Nanobody variants against a DUF4440 domain-containing protein

The nanobody covered a largely hydrophobic surface of strands, loops and some helix, with a polar edge, on a DUF4440 domain-containing protein from the Terrabacteria group.

Target: MFDQLNDQLIETSKCFWDAMEHADEAGMRAIADPACTFVHIGITAPLDQEIEFYTSGAFKPTNILFHNQTPSVFGDTGVVITDCDYALLLDGQETAHHFAVTEVYHREGDAWRLVTFSFAALVY

Starting binder: EVQLVESGGGLVQPGRSLTLSCAASGFSIRGLVLGWYRQAPGKQRELVAAILLSYENYADSVKGRFTISRDNAKNSIYLQMNSLRPEDTALYYCAAHRFLELDFYWGQGTQVTVSS

The two are predicted to dock like this:
Amino acid sequence: MFDQLNDQLIETSKCFWDAMEHADEAGMRAIADPACTFVHIGITAPLDQEIEFYTSGAFKPTNILFHNQTPSVFGDTGVVITDCDYALLLDGQETAHHFAVTEVYHREGDAWRLVTFSFAALVY
Amino acid sequence: EVQLVESGGGLVQPGRSLTLSCAASGFSIRGLVLGWYRQAPGKQRELVAAILLSYENYADSVKGRFTISRDNAKNSIYLQMNSLRPEDTALYYCAAHRFLELDFYWGQGTQVTVSS
Repeated sequence: MFDQLNDQLIETSKCFWDAMEHADEAGMRAIADPACTFVHIGITAPLDQEIEFYTSGAFKPTNILFHNQTPSVFGDTGVVITDCDYALLLDGQETAHHFAVTEVYHREGDAWRLVTFSFAALVY
Repeated sequence: EVQLVESGGGLVQPGRSLTLSCAASGFSIRGLVLGWYRQAPGKQRELVAAILLSYENYADSVKGRFTISRDNAKNSIYLQMNSLRPEDTALYYCAAHRFLELDFYWGQGTQVTVSS
């Protein structure tokens, strides 16, 4: 049971990352709760604004490389820690960083709903 | 030389307005996360407002009264403060950093005092 929930959580996370990378609004809305928040170092955005950053081309991912994803399930709460390299163009300037991203999900029936997506910079 | 220099602070009566300005030199503010922070005596520094591109983010205590803006051509950041209250009294700092980075450029601060 926990292996199946962990696998489902990881699959949901991968689908969300793919939707972000390709600016897929429908894909992001299919997974994220309407009240989901995105925590960037220094600024926090709601889901609609985050999607607009991607769909407008203001956030243009150039490379996302996963090193590890660690799932944890606490009842109806799922957490994924995604260790990744994340590169994007912002206003024509490339930024590339090593992150541990904390993704918090709530289970609603048979689906995981993303409710928080938070970047933490790794300095190694 | 990299600098952020705030101006426009002063003593004002409650209910009045002030405009703070922050001039950046030695780097371009284009594409950066820009913000205004404040620190009252004996308190921790707190976010007042931040802007990334056209997206503005405000502390709850200032929503509807304060407006952050940027002018890339003048390399400047502004804070319009309306309906000022005594609790807005603080040293106000502007700051800039690259998106998703921890290294902030800070100004020296400008004092805002709201009292009768």

The binder's CDR2 lay over target Ile43, Phe53 and Phe59, CDR3 against His40 and Tyr86, and CDR1 beside Asp91. Numbering is sequential along each chain, not by antibody convention. Every structure and binding verdict here came from prediction rather than measurement. Each trial made replacements in the template, the best binder so far.

1. F99V+L100K changed two CDR3 residues: Phe99 had touched target His40, Phe59 and Leu90, and Leu100 target His40, Tyr86, Phe99 and Phe119. Computationally, this binder bound far less favorably than the template. It could not be placed reliably. Lost aromatic surface or a buried charge may have been responsible.

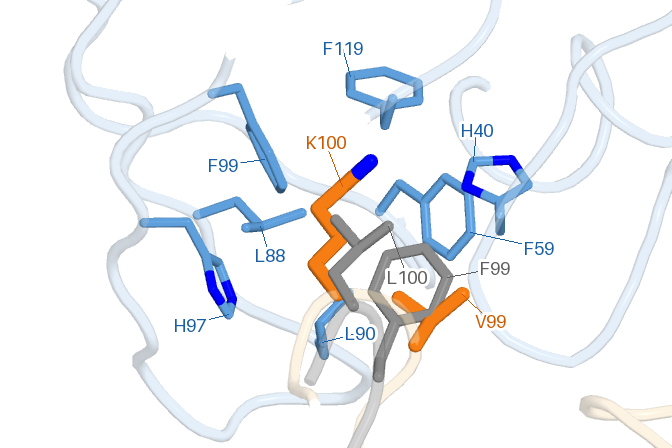
F99V+L100K, with old side chains gray, new ones orange, and target residues, including His40, Phe59 and Phe119, blue. The close-ups each come from a single predicted structure, whose polar contacts are dashed; only those that persist from model to model count as bonds in the text.

2. L52V+L102I replaced CDR2 Leu52, which lay against target Ile43, Phe59 and Leu90, and CDR3 Leu102, which met target Ile41. The pair was predicted to hinder binding severely. No dependable complex emerged. Both new residues branch near the backbone, and either may have fitted poorly despite being hydrophobic.

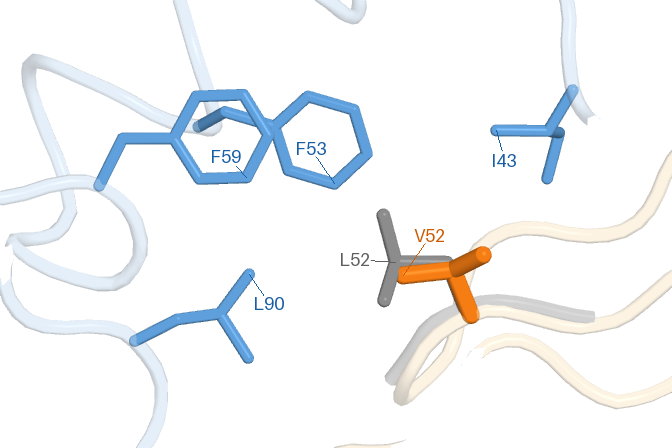
L52V laid onto the earlier pose, with target Ile43, Phe53, Phe59 and Leu90.

3. L52Y alone put a phenol ring where leucine had met target Ile43, Phe59 and Leu90. The computed binding verdict: greatly worsened. The binder's position became uncertain. Tyrosine was probably too large or too polar for this hydrophobic space.

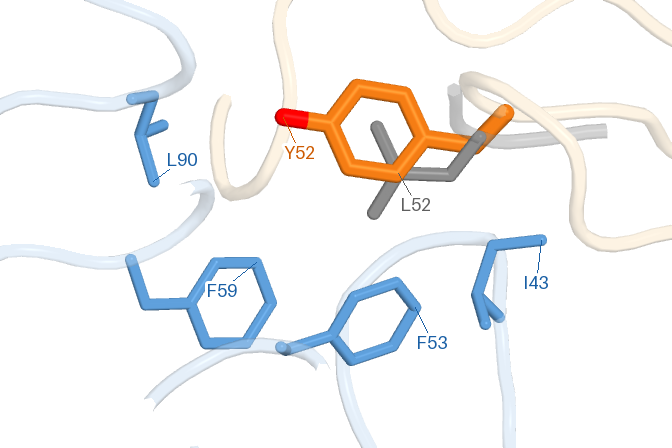
L52Y among target Ile43, Phe53, Phe59 and Leu90.

4. R98S shortened a CDR3 arginine that only grazed target Gln93, Glu94 and Thr95. The predicted effect on binding, judged against the template, was a reduction. No reliable arrangement was found. A positive charge near target Glu94 may have helped even without close contact.

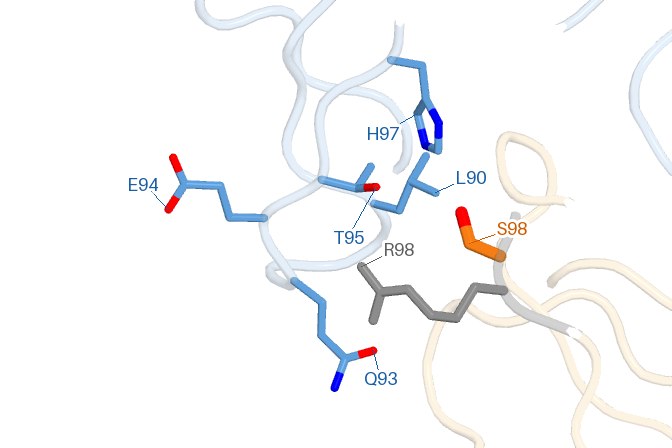
R98S near target Gln93, Glu94 and Thr95.

5. R98Q+L100R removed that charge near target Glu94 and introduced one where Leu100 had rested on target His40, Tyr86, Phe99 and Phe119. In the calculation, binding compared very unfavorably with the template's. The contacts were unresolved. Burying arginine was plausibly costly, though either replacement could have contributed.

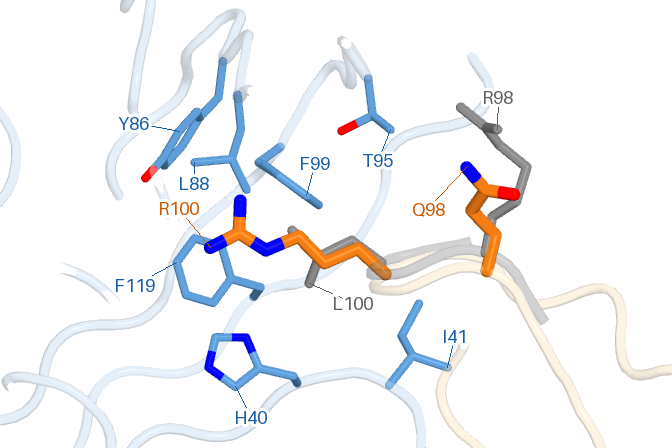
R98Q+L100R with target His40, Tyr86, Thr95 and Phe119.

6. L100F exchanged the leucine in that same aromatic pocket for phenylalanine. As modelled, it hindered binding greatly. No trustworthy placement resulted. Since the side chain stayed hydrophobic, the pocket seemed to select for size and shape too.

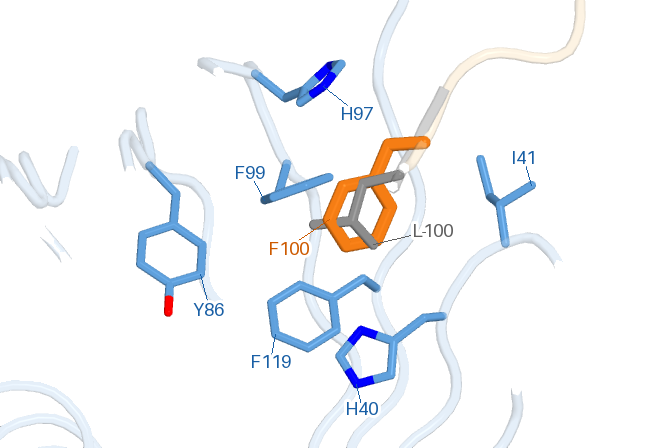
L100F beside target His40, Tyr86, Phe99 and Phe119.

7. R30K+R98K replaced CDR1 Arg30, which leaned on target Asp91, and Arg98, which skimmed target Gln93, Glu94 and Thr95. The predicted verdict was improved binding, and this became the template. Lys30 added a salt bridge to target Asp91 and a backbone hydrogen bond to Gln93, while Lys98 stayed peripheral. Binder Leu32 and Leu52 gained contact with target Gln93 and Phe53, respectively. Shorter cations may have seated better, though this trial did not separate them.

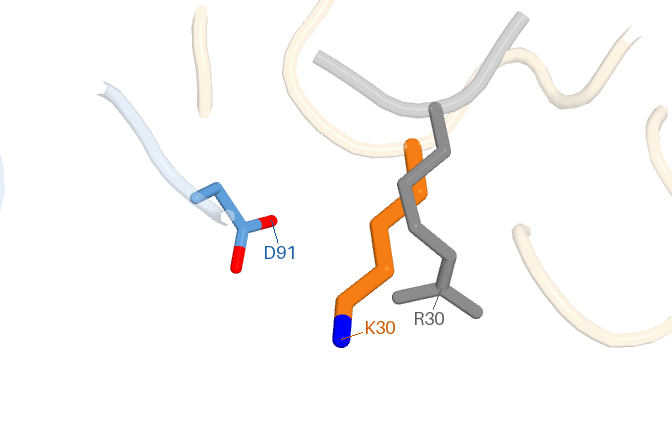
R30K beside target Asp91.

8. I51K placed a charge at a CDR2 position that scarcely reached target Ile43. Its computed effect was weaker binding than the template's. Lys51 remained marginal, but binder Lys30, Leu32 and Leu53 lost packing on target Asp91, Gln93 and Leu90, respectively. The isoleucine may have supported the loops from within.

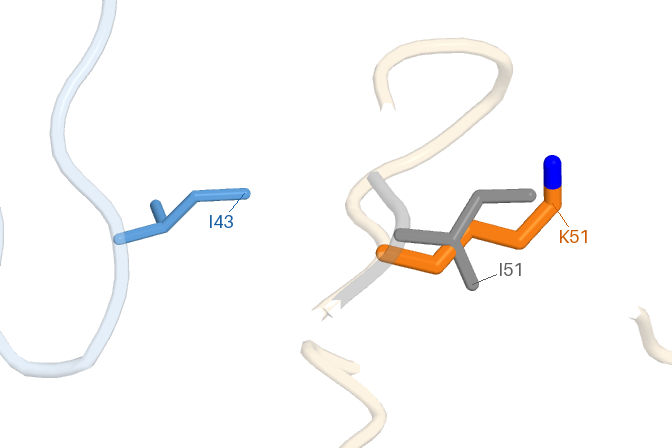
I51K near target Ile43.

9. Y55S removed a CDR2 ring that covered target Ile43, Ala45, Pro46, Gln49 and Phe53 and hydrogen-bonded to the Thr44 backbone. Computationally, the variant bound far worse than the template. Its orientation was undetermined. Serine kept a hydroxyl but presumably lacked tyrosine's reach and surface.

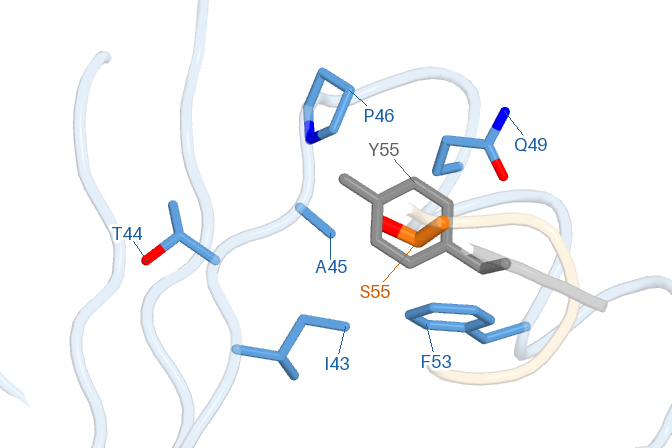
Y55S with target Ile43, Thr44, Pro46 and Phe53.

10. F99N+E101T altered CDR3. Phe99 had packed against target His40, Phe59, Leu88 and Leu90, and both old residues had hydrogen-bonded to target Thr95. The pair hindered predicted binding. Asn99 met only target His97, Thr101 held no lasting contact, and Lys30 lost its salt bridge and hydrogen bond. New packing by binder Val33, Leu52 and Leu53 apparently failed to compensate.

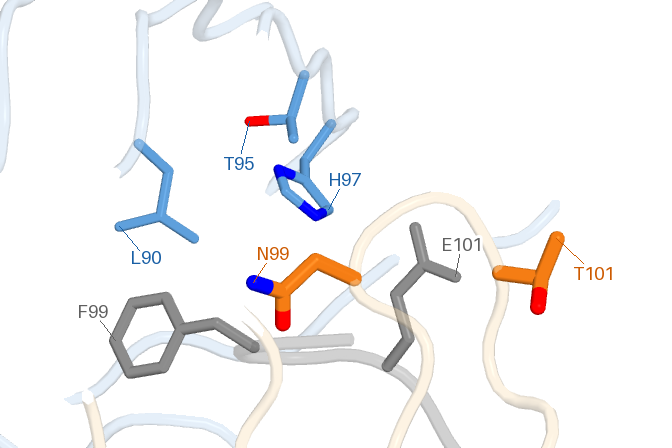
F99N+E101T, the old binder laid onto the new pose, with target Leu90, Thr95 and His97.

11. G31A added a methyl group to a CDR1 glycine that brushed target Leu90, Asp91 and Gln93. The modelled binding verdict: worsened. Ala31 packed against target Gln93, but binder Lys30 and Leu32 lost their contacts there, and Lys30 its packing on target Asp91. The methyl probably displaced its neighbors.

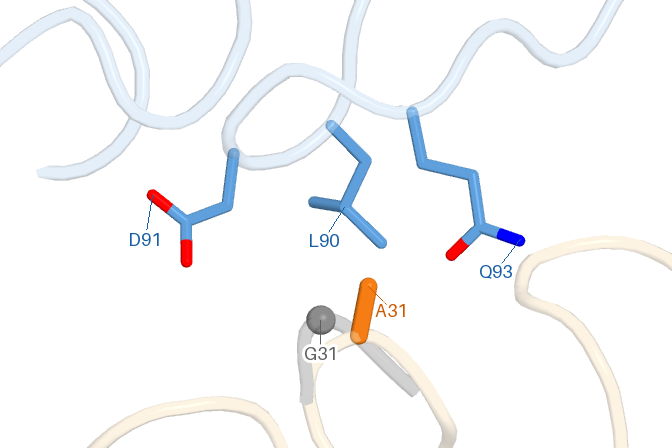
G31A beside target Leu90, Asp91 and Gln93.

12. L100F was repeated on the current template, enlarging the residue held by target His40, Tyr86, Phe99 and Phe119. The expected effect on binding was a large reduction. Again no credible complex formed, suggesting that the lysines had not relieved the pocket's apparent size limit.

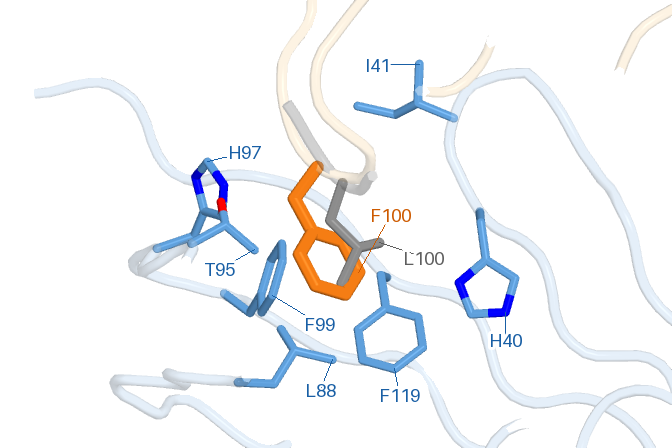
L100F with target His40, Ile41, Phe99 and Phe119.

13. A50F+H97W enlarged CDR2 Ala50, which touched target Ile43, and CDR3 His97, which hydrogen-bonded to the backbone of target Ile41. This binder was computed to bind much less favorably than the template. Its placement was uncertain. Either ring might have crowded this target loop.

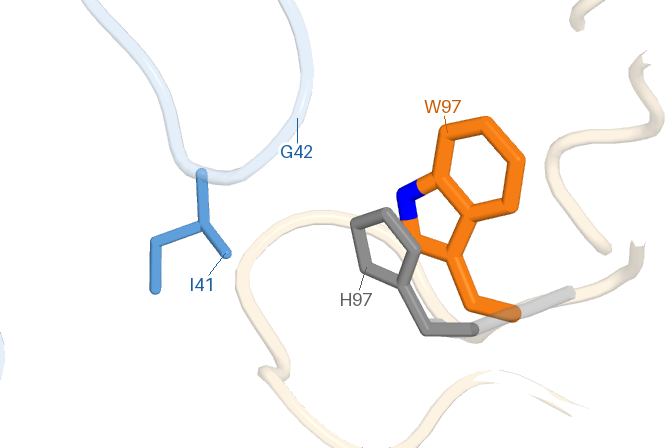
H97W beside target Ile41 and Gly42.

14. N57Q+E101D lengthened CDR2 Asn57, which touched target Ile43 and hydrogen-bonded to the Thr44 backbone, and shortened Glu101, which hydrogen-bonded to target Thr95. The pair helped predicted binding and entered the template. Gln57 kept the same contacts, whereas Asp101 only brushed target Ile41 and Thr95. These contacts did not explain the gain, and neither replacement was tried alone.

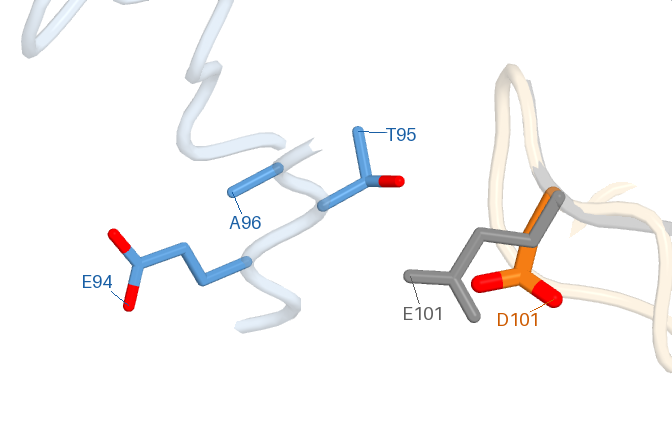
E101D near target Glu94, Thr95 and Ala96.

15. F99L replaced the binder ring then lying against target His40, Ile43, Phe59, Leu88 and Leu90. The verdict from computation was worsened binding. Leu99 retained the backbone hydrogen bond to target Thr95 but missed Ile43 and Leu88. Although binder Leu52 picked up target Ile43, the smaller residue probably underfilled the site.

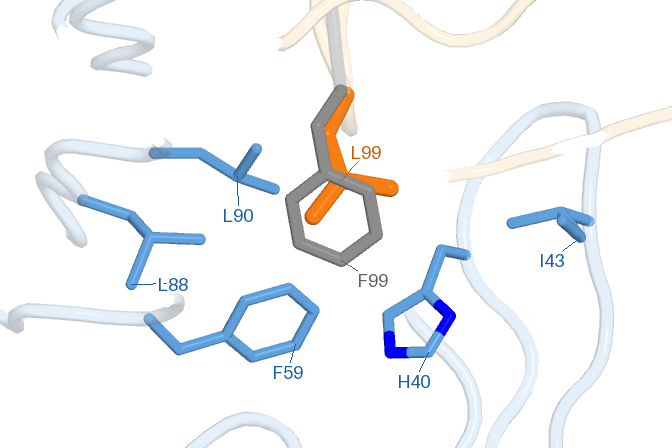
F99L among target His40, Ile43, Phe59, Leu88 and Leu90.

16. L53S changed a CDR2 leucine spanning target Phe53, Leu90 and Asp91. Judged against the template, the predicted effect was a steep drop in binding. No settled geometry emerged. A small polar residue probably could not bridge these hydrophobic side chains.

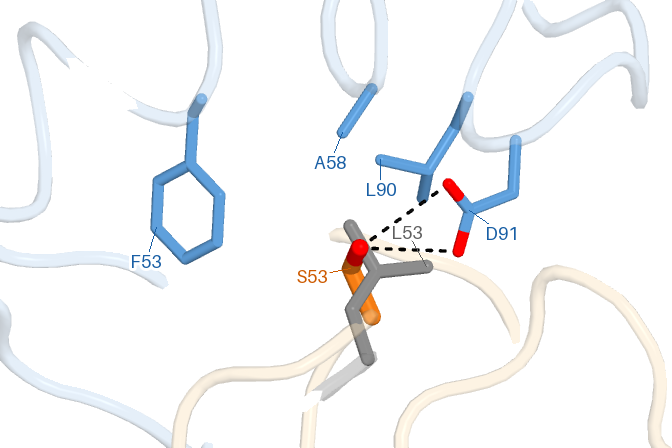
L53S with target Phe53, Ala58, Leu90 and Asp91.

17. K98R restored arginine where lysine lightly touched target Gln93 and Glu94. Computationally, it bound less favorably than the template. Arg98 made similarly faint contacts. Binder Leu52 gained target Ile43, but binder Phe99 lost it, and Leu32 lost target Gln93. Lysine's advantage, isolated here, may have come through loop positioning.

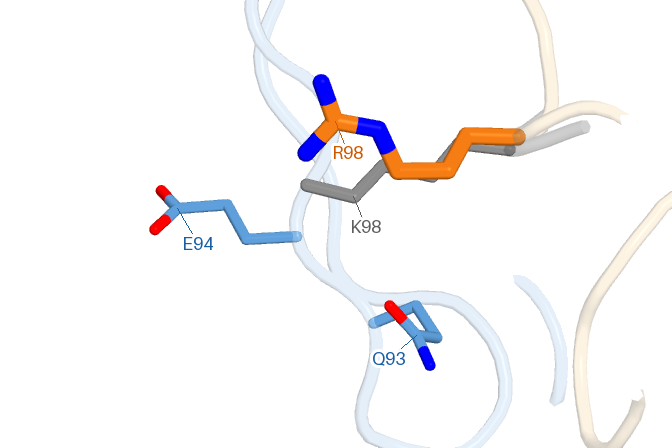
K98R near target Gln93 and Glu94.

18. L102P put proline where a CDR3 leucine had met target Ile41 and Ala121. It was predicted to help binding and was kept. Pro102 packed against target His97 and Ala121, while binder Phe99 lost target Ile43. Proline may have held the loop in a suitable shape.

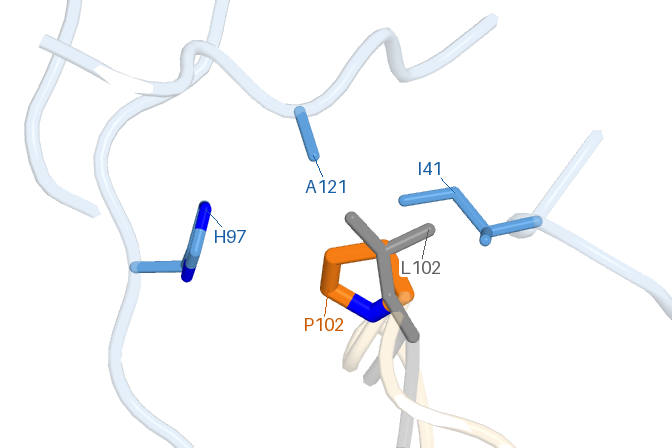
L102P with target Ile41, His97 and Ala121.

The best design overall carried R30K+N57Q+R98K+E101D+L102P. It had a confidently modelled interface and was predicted to bind far better than the start.

Final binder: EVQLVESGGGLVQPGRSLTLSCAASGFSIKGLVLGWYRQAPGKQRELVAAILLSYEQYADSVKGRFTISRDNAKNSIYLQMNSLRPEDTALYYCAAHKFLDPDFYWGQGTQVTVSS

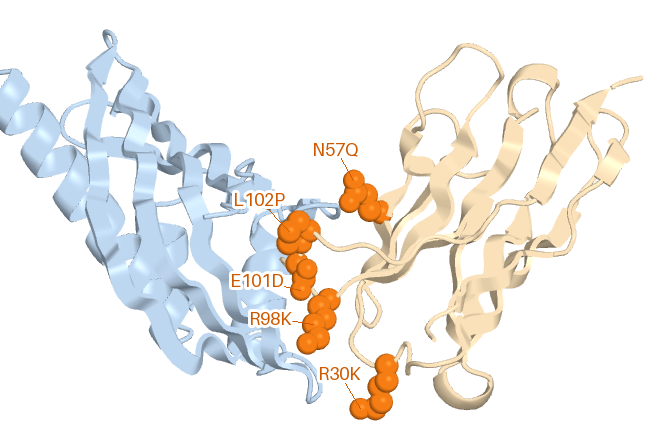
The final complex, target pale blue and binder pale orange, with side chains differing from the start as orange spheres.

The predictions favor a closely fitted hydrophobic center. In CDR2, that means leucines at 52 and 53 against target Phe53 and Leu90, and Tyr55 covering target Ile43 and Pro46 while hydrogen-bonding to the Thr44 backbone. In CDR3, it means an aromatic ring at 99 over target Phe59 and Leu88, and leucine at 100 in the pocket of target His40, Tyr86, Phe99 and Phe119.

At the edge, they favor Lys30 opposite target Asp91, glycine at 31, isoleucine at 51, lysine at 98, proline at 102, and Gln57 with Asp101, although the replacements at 30, 57 and 101 were tested only in pairs. They argue against larger rings at 52 or 100, serine at 53 or 55, a smaller residue at 99 and, on paired evidence alone, positive charge at 100 or added bulk at 50 and 97.